# Shaping a minibinder against a Vibrio Hpt domain

The starting design is a 65-residue helical minibinder that lays its first and third helices against an Hpt domain-containing protein from Vibrio.

Target: MKKPNEDTCVIDYNEVLKRFDDDEHLTLNIIELFFNLTPSEIEEYRSGIKQKNIDKIKNHAHKIKSRLQFLGCFKAAQTFESIEYAAEDGVINWSQISLSMEQLEQLISSAELILKLRLTNE

Starting binder: SELEEARSIVRLLLSVVNGEETEEKSERARERGRALREIRRAIERIIESRGSRLAALIHHFVFPS

Structure prediction before any mutation:
């Protein structure tokens, strides 16, 4: 049985590697860039949620969605797409927001693990 | 080469993003924003002049529209 747990959100390292012509150095740097960009993006996203600022939620959900699609994290990207779409209609989708925060935590951990394992294996 | 160019772009982005966040937050954030916009423009020129696929991927990842 090869159905991975689709609720587990991990970076698809091989998908990113393929996008960058199998260059591991560049691929790891892209993942490092994600790891370092994401905390401030999450802070702005969380701030928008706390303030119930629809435009802020929409804009940051959109940016996060785009990066997740790039990283092959398509299920997590759908969560952010749902939040973005609801925000376009002036609605805060609280259940998807809760899920999105869990997904972001898993993705940061995935990036950190990839960086630890592959950088130290040099 | 295109690959060496892409590596240089991402290294430059990392040096800007990895700057210290714990001191003068608003001034450092403003300086970082300016640096990122300058890098964005440089990447856009590379895409337009050379049609670099890797530069376009980096641009899309860092500056999603």
């Amino acid at each position: 049985m090869k159905k991975p747990n689709e609720d587990t959100c991990v970076i698809d390292y091989n998908e990113v590697l393929k996008r960058f012509d199998d260059d591991e150095h560049l691929t790891l740097n892209i993942i490092e860039l994600f790891f370092n960009l994401t905390p401030s993006e999450i802070e702005e996203y969380r701030s928008g949620i706390k303030q119930k600022n629809i435009d802020k939620i929409k804009n940051h959900a959109h940016k996060i969605k785009s990066r997740l699609q790039f990283l092959g994290c398509f299920k997590a990207a759908q969560t952010f797409e749902s939040i973005e779409y609801a925000a376009e209609d002036g609605v805060i989708n609280w259940s998807q927001i809760s899920l999105s925060m869990e997904q972001l935590e898993q993705l940061i951990s995935s990036a950190e693990l990839i960086l630890k394992l592959r950088l130290t294996n040099e | 080469s295109e690959l060496e160019e892409a590596r240089s772009i991402v290294r430059l982005l990392l040096s800007v993003v990895n700057g210290e966040e714990t001191e003068e937050k608003s001034e450092r954030a403003r300086e970082r924003g300016r640096a990122l916009r300058e890098i964005r423009r440089a990447i856009e020129r590379i895409i337009e002049s050379r049609g670099s696929r890797l530069a376009a991927l980096i641009h899309h990842f860092v500056f999603p529209s």

On binder helix 1, A6, V10, L13, L14 and V17 cover a target stretch from L26 to L37, while R7 forms a salt bridge with target D23. On helix 3, L54, L57 and I58 gather around target F20, and F61 reaches a largely hydrophobic pocket.

All structures and binding effects here are computed, so however reasonable they look, none is a measurement. Mutations are always in the binder, and each mutant is compared with the baseline, the best design so far.

## Mutant 1

Q: What do V10W and L14N do to helix 1?

A: They bring a large predicted loss, and the baseline stays. In it, V10 nestles among target L26, N29 and I30, and L14 lies against target N29, E32 and L33. The mutant has no reliable pose, but tryptophan may crowd the first site while asparagine gives up hydrophobic cover at the second.

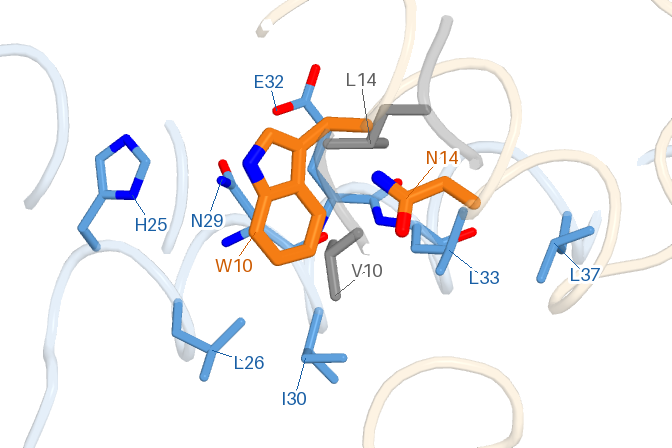
V10W and L14N laid onto the earlier pose near target L26, N29, I30 and L33, with old side chains gray, new ones orange and target residues blue. Dashes in these pictures mark polar contacts in a single prediction; some don't hold up in repeat predictions, and the text doesn't count them.

## Mutant 2

Q: How does helix 3 take L54V and F61Y?

A: With a predicted loss, so neither is kept. L54 normally touches target F20, and F61 sits among target I30, F34, R67, F70 and L71. The new placement is uncertain. Valine may fall short, or tyrosine may bury a hydroxyl without a partner.

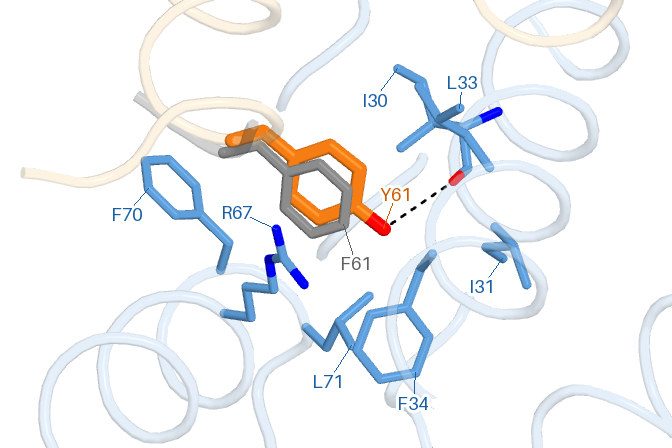
F61Y with target I30, F34, R67, F70 and L71.

## Mutant 3

Q: What about V17M with I58S?

A: The predicted loss is large, and both are dropped. Baseline V17 meets target L33, N36 and L37, and I58 leans on target F20. No dependable pose emerges. Serine probably covers that ring poorly, and methionine may be too long for its site.

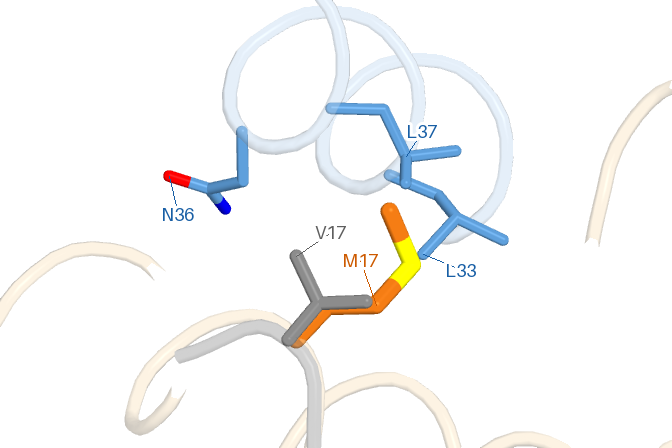
V17M laid onto the earlier pose beside target L33, N36 and L37.

## Mutant 4

Q: What follows from R53L and S65D?

A: A predicted loss, leaving the baseline in place. R53 makes a salt bridge with target D21 and a hydrogen bond to the backbone of target R19, and a leucine side chain can do neither. S65 bonds to target H62 through backbone, so aspartate's effect is harder to judge, especially with the pose unresolved.

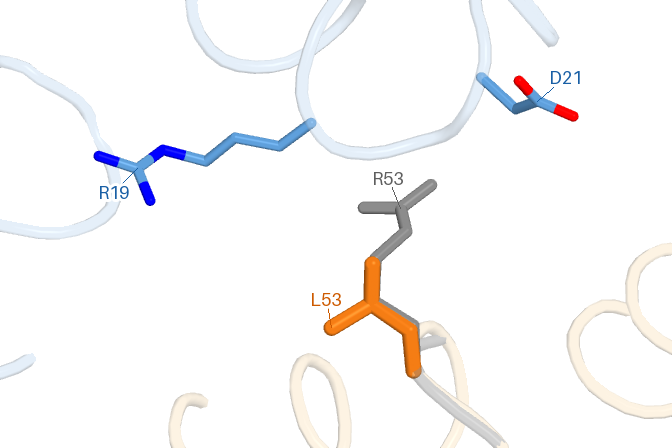
R53L near target R19 and D21.

## Mutant 5

Q: Suppose we make L13A, L57A and H60A together?

A: This mutant is set aside with a predicted loss. L13 covers target L33 and L57 spans target R19, F20 and F70, whereas H60 only grazes that F70. The model cannot place the mutant firmly, but shortening the leucines plausibly sacrifices hydrophobic contact on both helices.

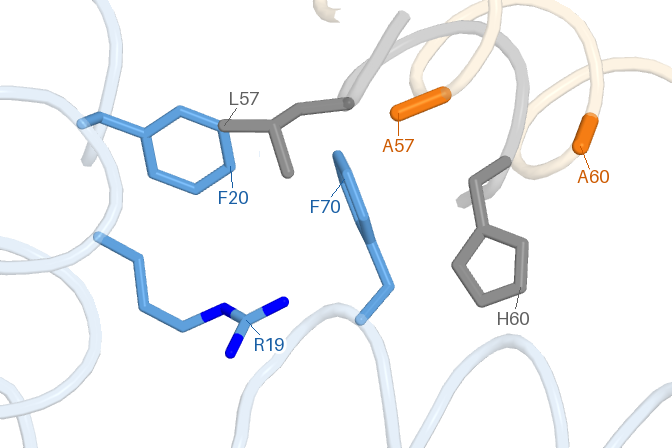
L57A and H60A with target R19, F20 and F70.

## Mutant 6

Q: Where do A6L and V17Q leave us?

A: At the same baseline, after a predicted loss. A6 lies against target L26, where leucine may lack room. Glutamine at 17 would put a polar group beside target L33 and L37. Both ideas are guesses, since no trustworthy pose results.

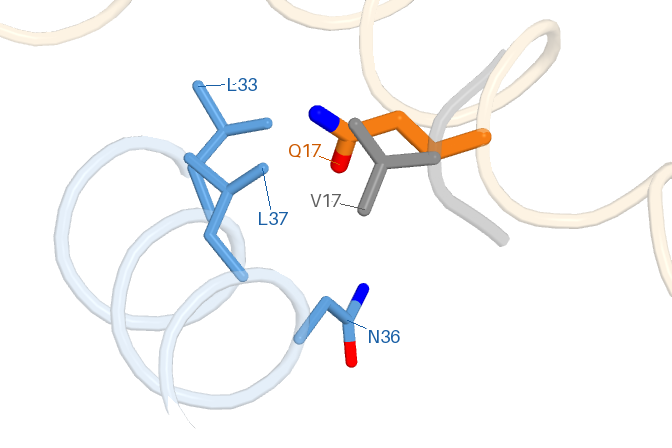
V17Q beside target L33, N36 and L37.

## Mutant 7

Q: What happens with N18R, F61L and S65Q?

A: A predicted gain makes this the new baseline. Position 18 trades a hydrogen bond to target N36 for a salt bridge with target E32, though it also approaches the like charge of target R118. L61 keeps target I30, F70 and the backbone bond to R67, but has fewer neighbours than phenylalanine. Q65 loses the bond to target H62.

Nearby, binder V62 picks up target L33 and L37 and binder P64 meets target R67, while binder V17 leaves target L37. The salt bridge or the repacking may help, but no mutation can claim the credit alone.

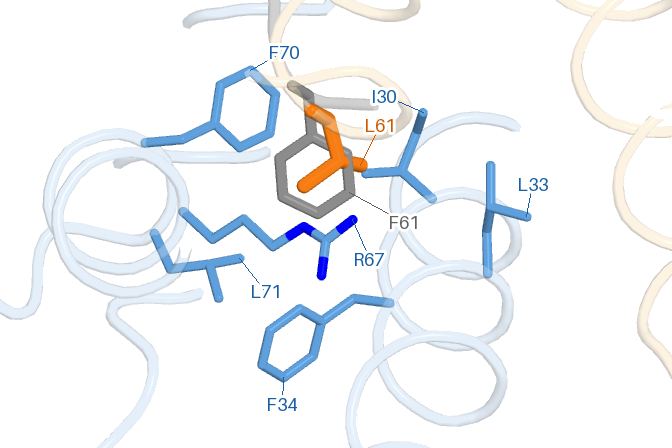
F61L among target I30, F34, R67, F70 and L71.

## Mutant 8

Q: How do R7K, V17A and L57E fare?

A: They give a predicted loss and go no further. K7 preserves the salt bridge with target D23, and A17 touches target L37 instead of N36. E57 gains a salt bridge with target R19 while still lying against target F20 and F70. Stripping water from a charge beside those rings may cost more than the bridge returns.

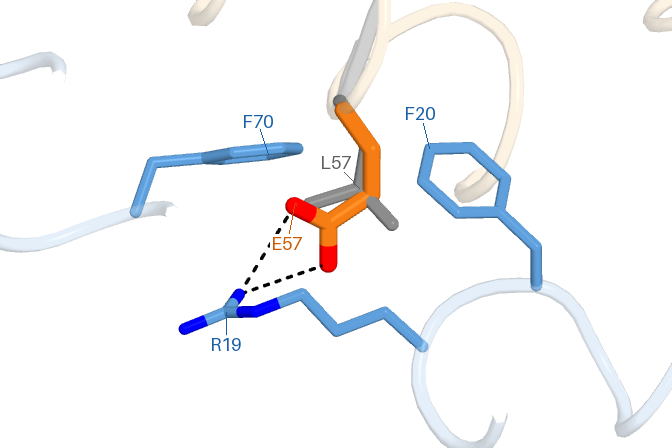
L57E with target R19, F20 and F70.

## Mutant 9

Q: What is the effect of L14D, I58F and H60Y?

A: A large predicted loss rules them out. Aspartate replaces the leucine covering target L33 and could repel target E32. Phenylalanine may crowd I58's place at target F20, while H60 only brushes target S66. Without a credible pose, these remain inferences.

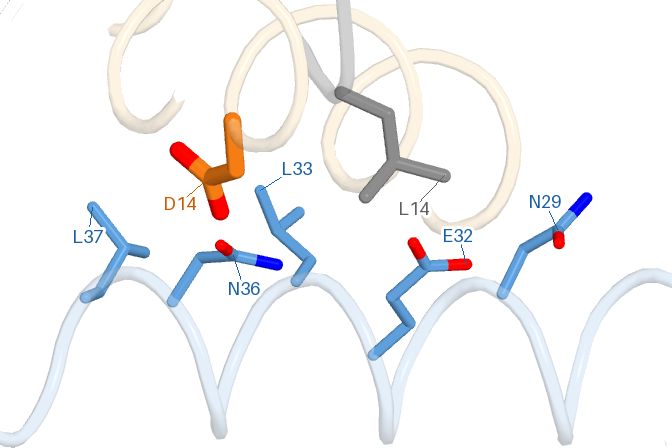
L14D laid onto the earlier pose near target N29, E32 and L33.

## Mutant 10

Q: And R11Y, L14A and R53Q?

A: The baseline stands, as the predicted loss is large and the binder finds no settled position. R11 hardly reaches target N29, so the other mutations are likelier causes. Alanine lacks L14's reach over target L33, and glutamine lacks the charge that pairs R53 with target D21.

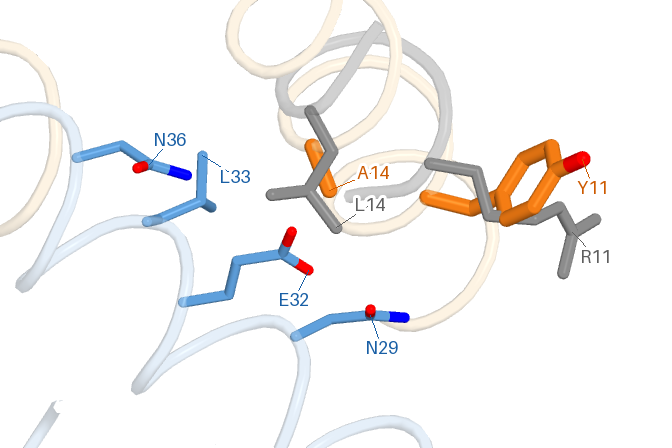
L14A and R11Y near target N29, E32, L33 and N36.

## Mutant 11

Q: What comes of L12R and L36M?

A: A predicted loss, so the pair is discarded. Neither position holds a lasting contact with the target, before or after. The contacts offer no explanation, though the binder's own fold might be affected.

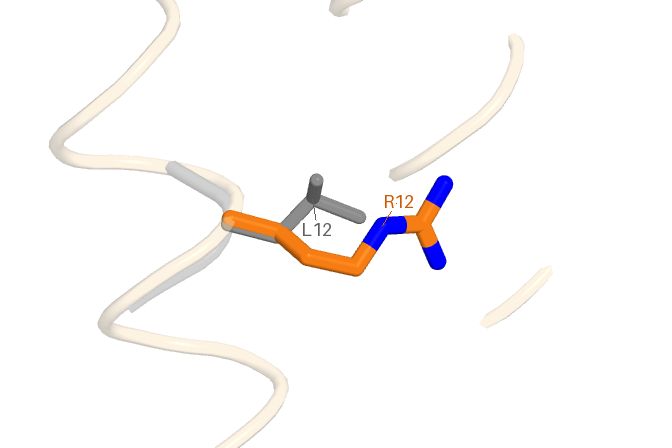
L12R, with no target residue close enough to draw.

## Mutant 12

Q: What if L36M is paired with E23G?

A: Now there is a predicted gain, and both join the baseline. Neither residue engages the target, although binder V17 regains target L37. Glycine might ease the binder's loop into a useful shape, but that is speculation. L36M appears in both a loss and a gain, so its own effect is unknown.

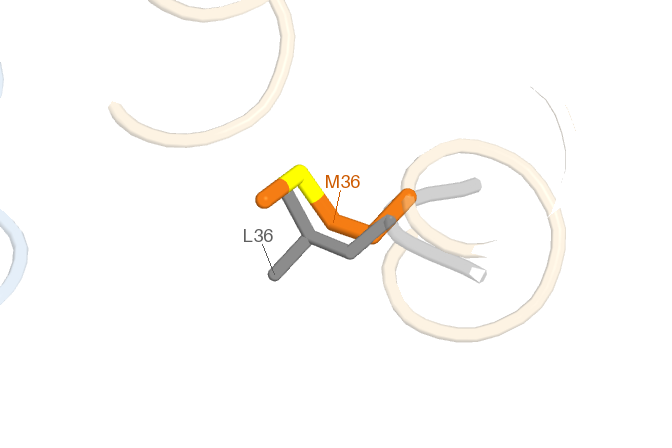
L36M, with no target residue near enough to show.

## Mutant 13

Q: How does the complex respond to A6P, L57F and P64F?

A: With a large predicted loss, and none is retained. P6 loses target L26, and proline probably disturbs helix 1. F57 leaves target R19 and F20 for I30 and R67, keeping F70. F64 holds target K63 but loses R67.

The whole pose shifts. Binder R7 takes over the salt bridge to target D21 from binder R53, which now sits near the positive target R19. Binder L3 and V17 lose contacts too.

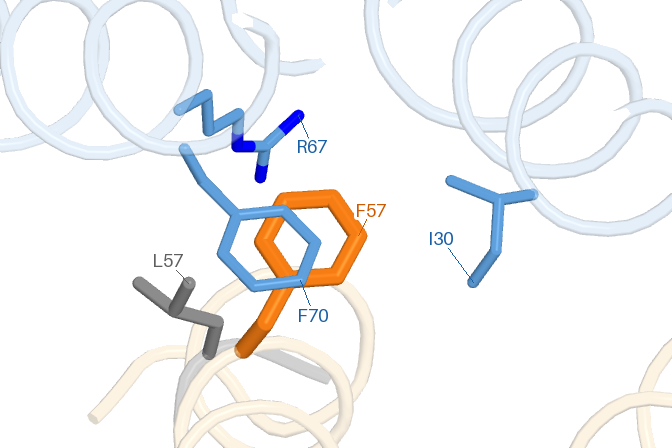
L57F with target I30, R67 and F70, the old binder laid onto the new pose.

## Mutant 14

Q: What do V17A, I39V and L57A bring?

A: Their predicted loss is large, so the baseline holds. A17 only skims target L33, N36 and L37. A57 still touches target F20 and F70 but no longer R19, and position 39 stays off the interface. Thinner packing on both helices is a likely explanation.

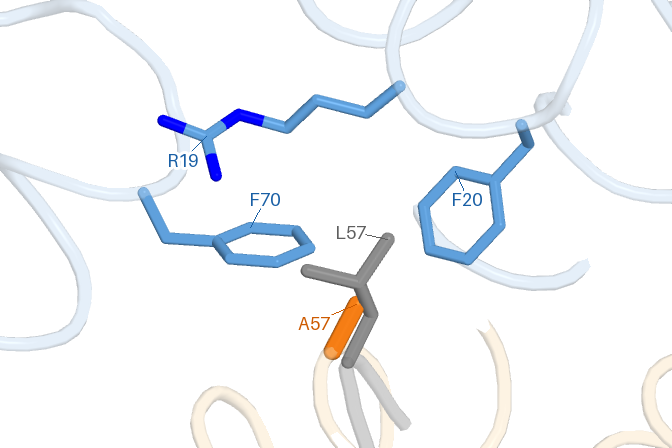
L57A beside target R19, F20 and F70.

## Mutant 15

Q: What about R40E together with L61F?

A: Predicted binding is essentially unchanged, and we keep the baseline. Position 40 stays clear of the target. F61 recovers target F34 and L71, but binder R7 loses target L26, V62 loses target L33, and V10 trades target I30 for L33. The pocket seems to accept either side chain, with neighbouring contacts adjusting.

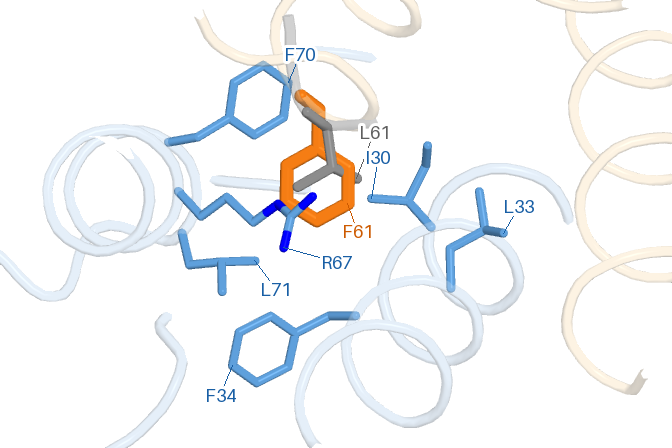
L61F among target I30, F34, R67, F70 and L71.

## Mutant 16

Q: How do I9L, T22E and H60A turn out?

A: They yield a predicted gain, and all are kept. Positions 9 and 22 make no regular target contact, and A60 gives up histidine's faint touch on target S66 and F70. No new contact at these positions explains the result. Leucine and alanine both favor helices, which might steady the binder.

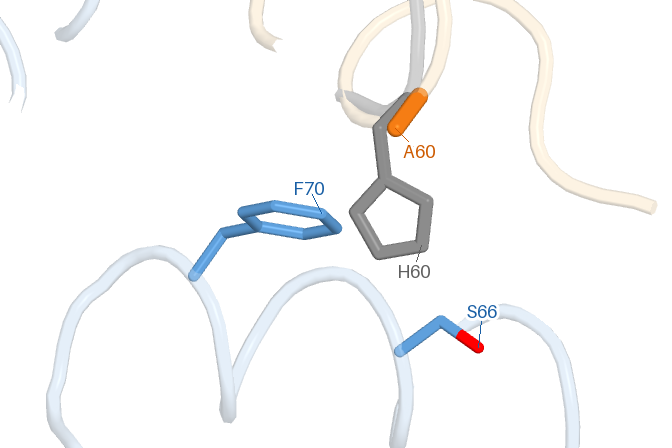
H60A near target S66 and F70.

## What the target wants

The best design is mutant 16, with a confidently modelled interface and a large predicted gain over the start. It carries I9L, N18R, T22E, E23G, L36M, H60A, F61L and S65Q.

Final binder: SELEEARSLVRLLLSVVRGEEEGEKSERARERGRAMREIRRAIERIIESRGSRLAALIHALVFPQ

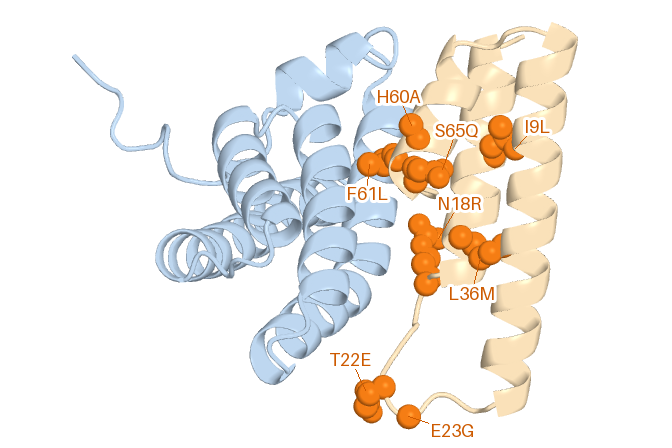
The final complex, with the target pale blue, the binder pale orange and side chains that differ from the start as orange spheres.

Because mutations always came in groups, advice on single positions is inference. The predictions favor aliphatic side chains along binder helix 1, with a small A6 at target L26 and with V10, L13, L14 and V17 covering target I30, L33 and their neighbours. On helix 3 they favor L54 and L57 around target F20, leucine or phenylalanine at 61 against target I30 and F70, and V62 at target L33 and L37. The backbones of 61 and 62 hydrogen-bond to target R67.

Around this core, the favored design pairs positive side chains with target acids: binder R7 with D23, R18 with E32 and R53 with D21.

The predictions argue against replacing binder L14, V17, L57 or I58, since every substitute tried, whether smaller, larger or polar, appears in a loss. The same caution applies to removing the charge at 53, or placing tryptophan at 10 or proline at 6. Positions off the interface also deserve care, as changes there accompany both predicted gains and losses.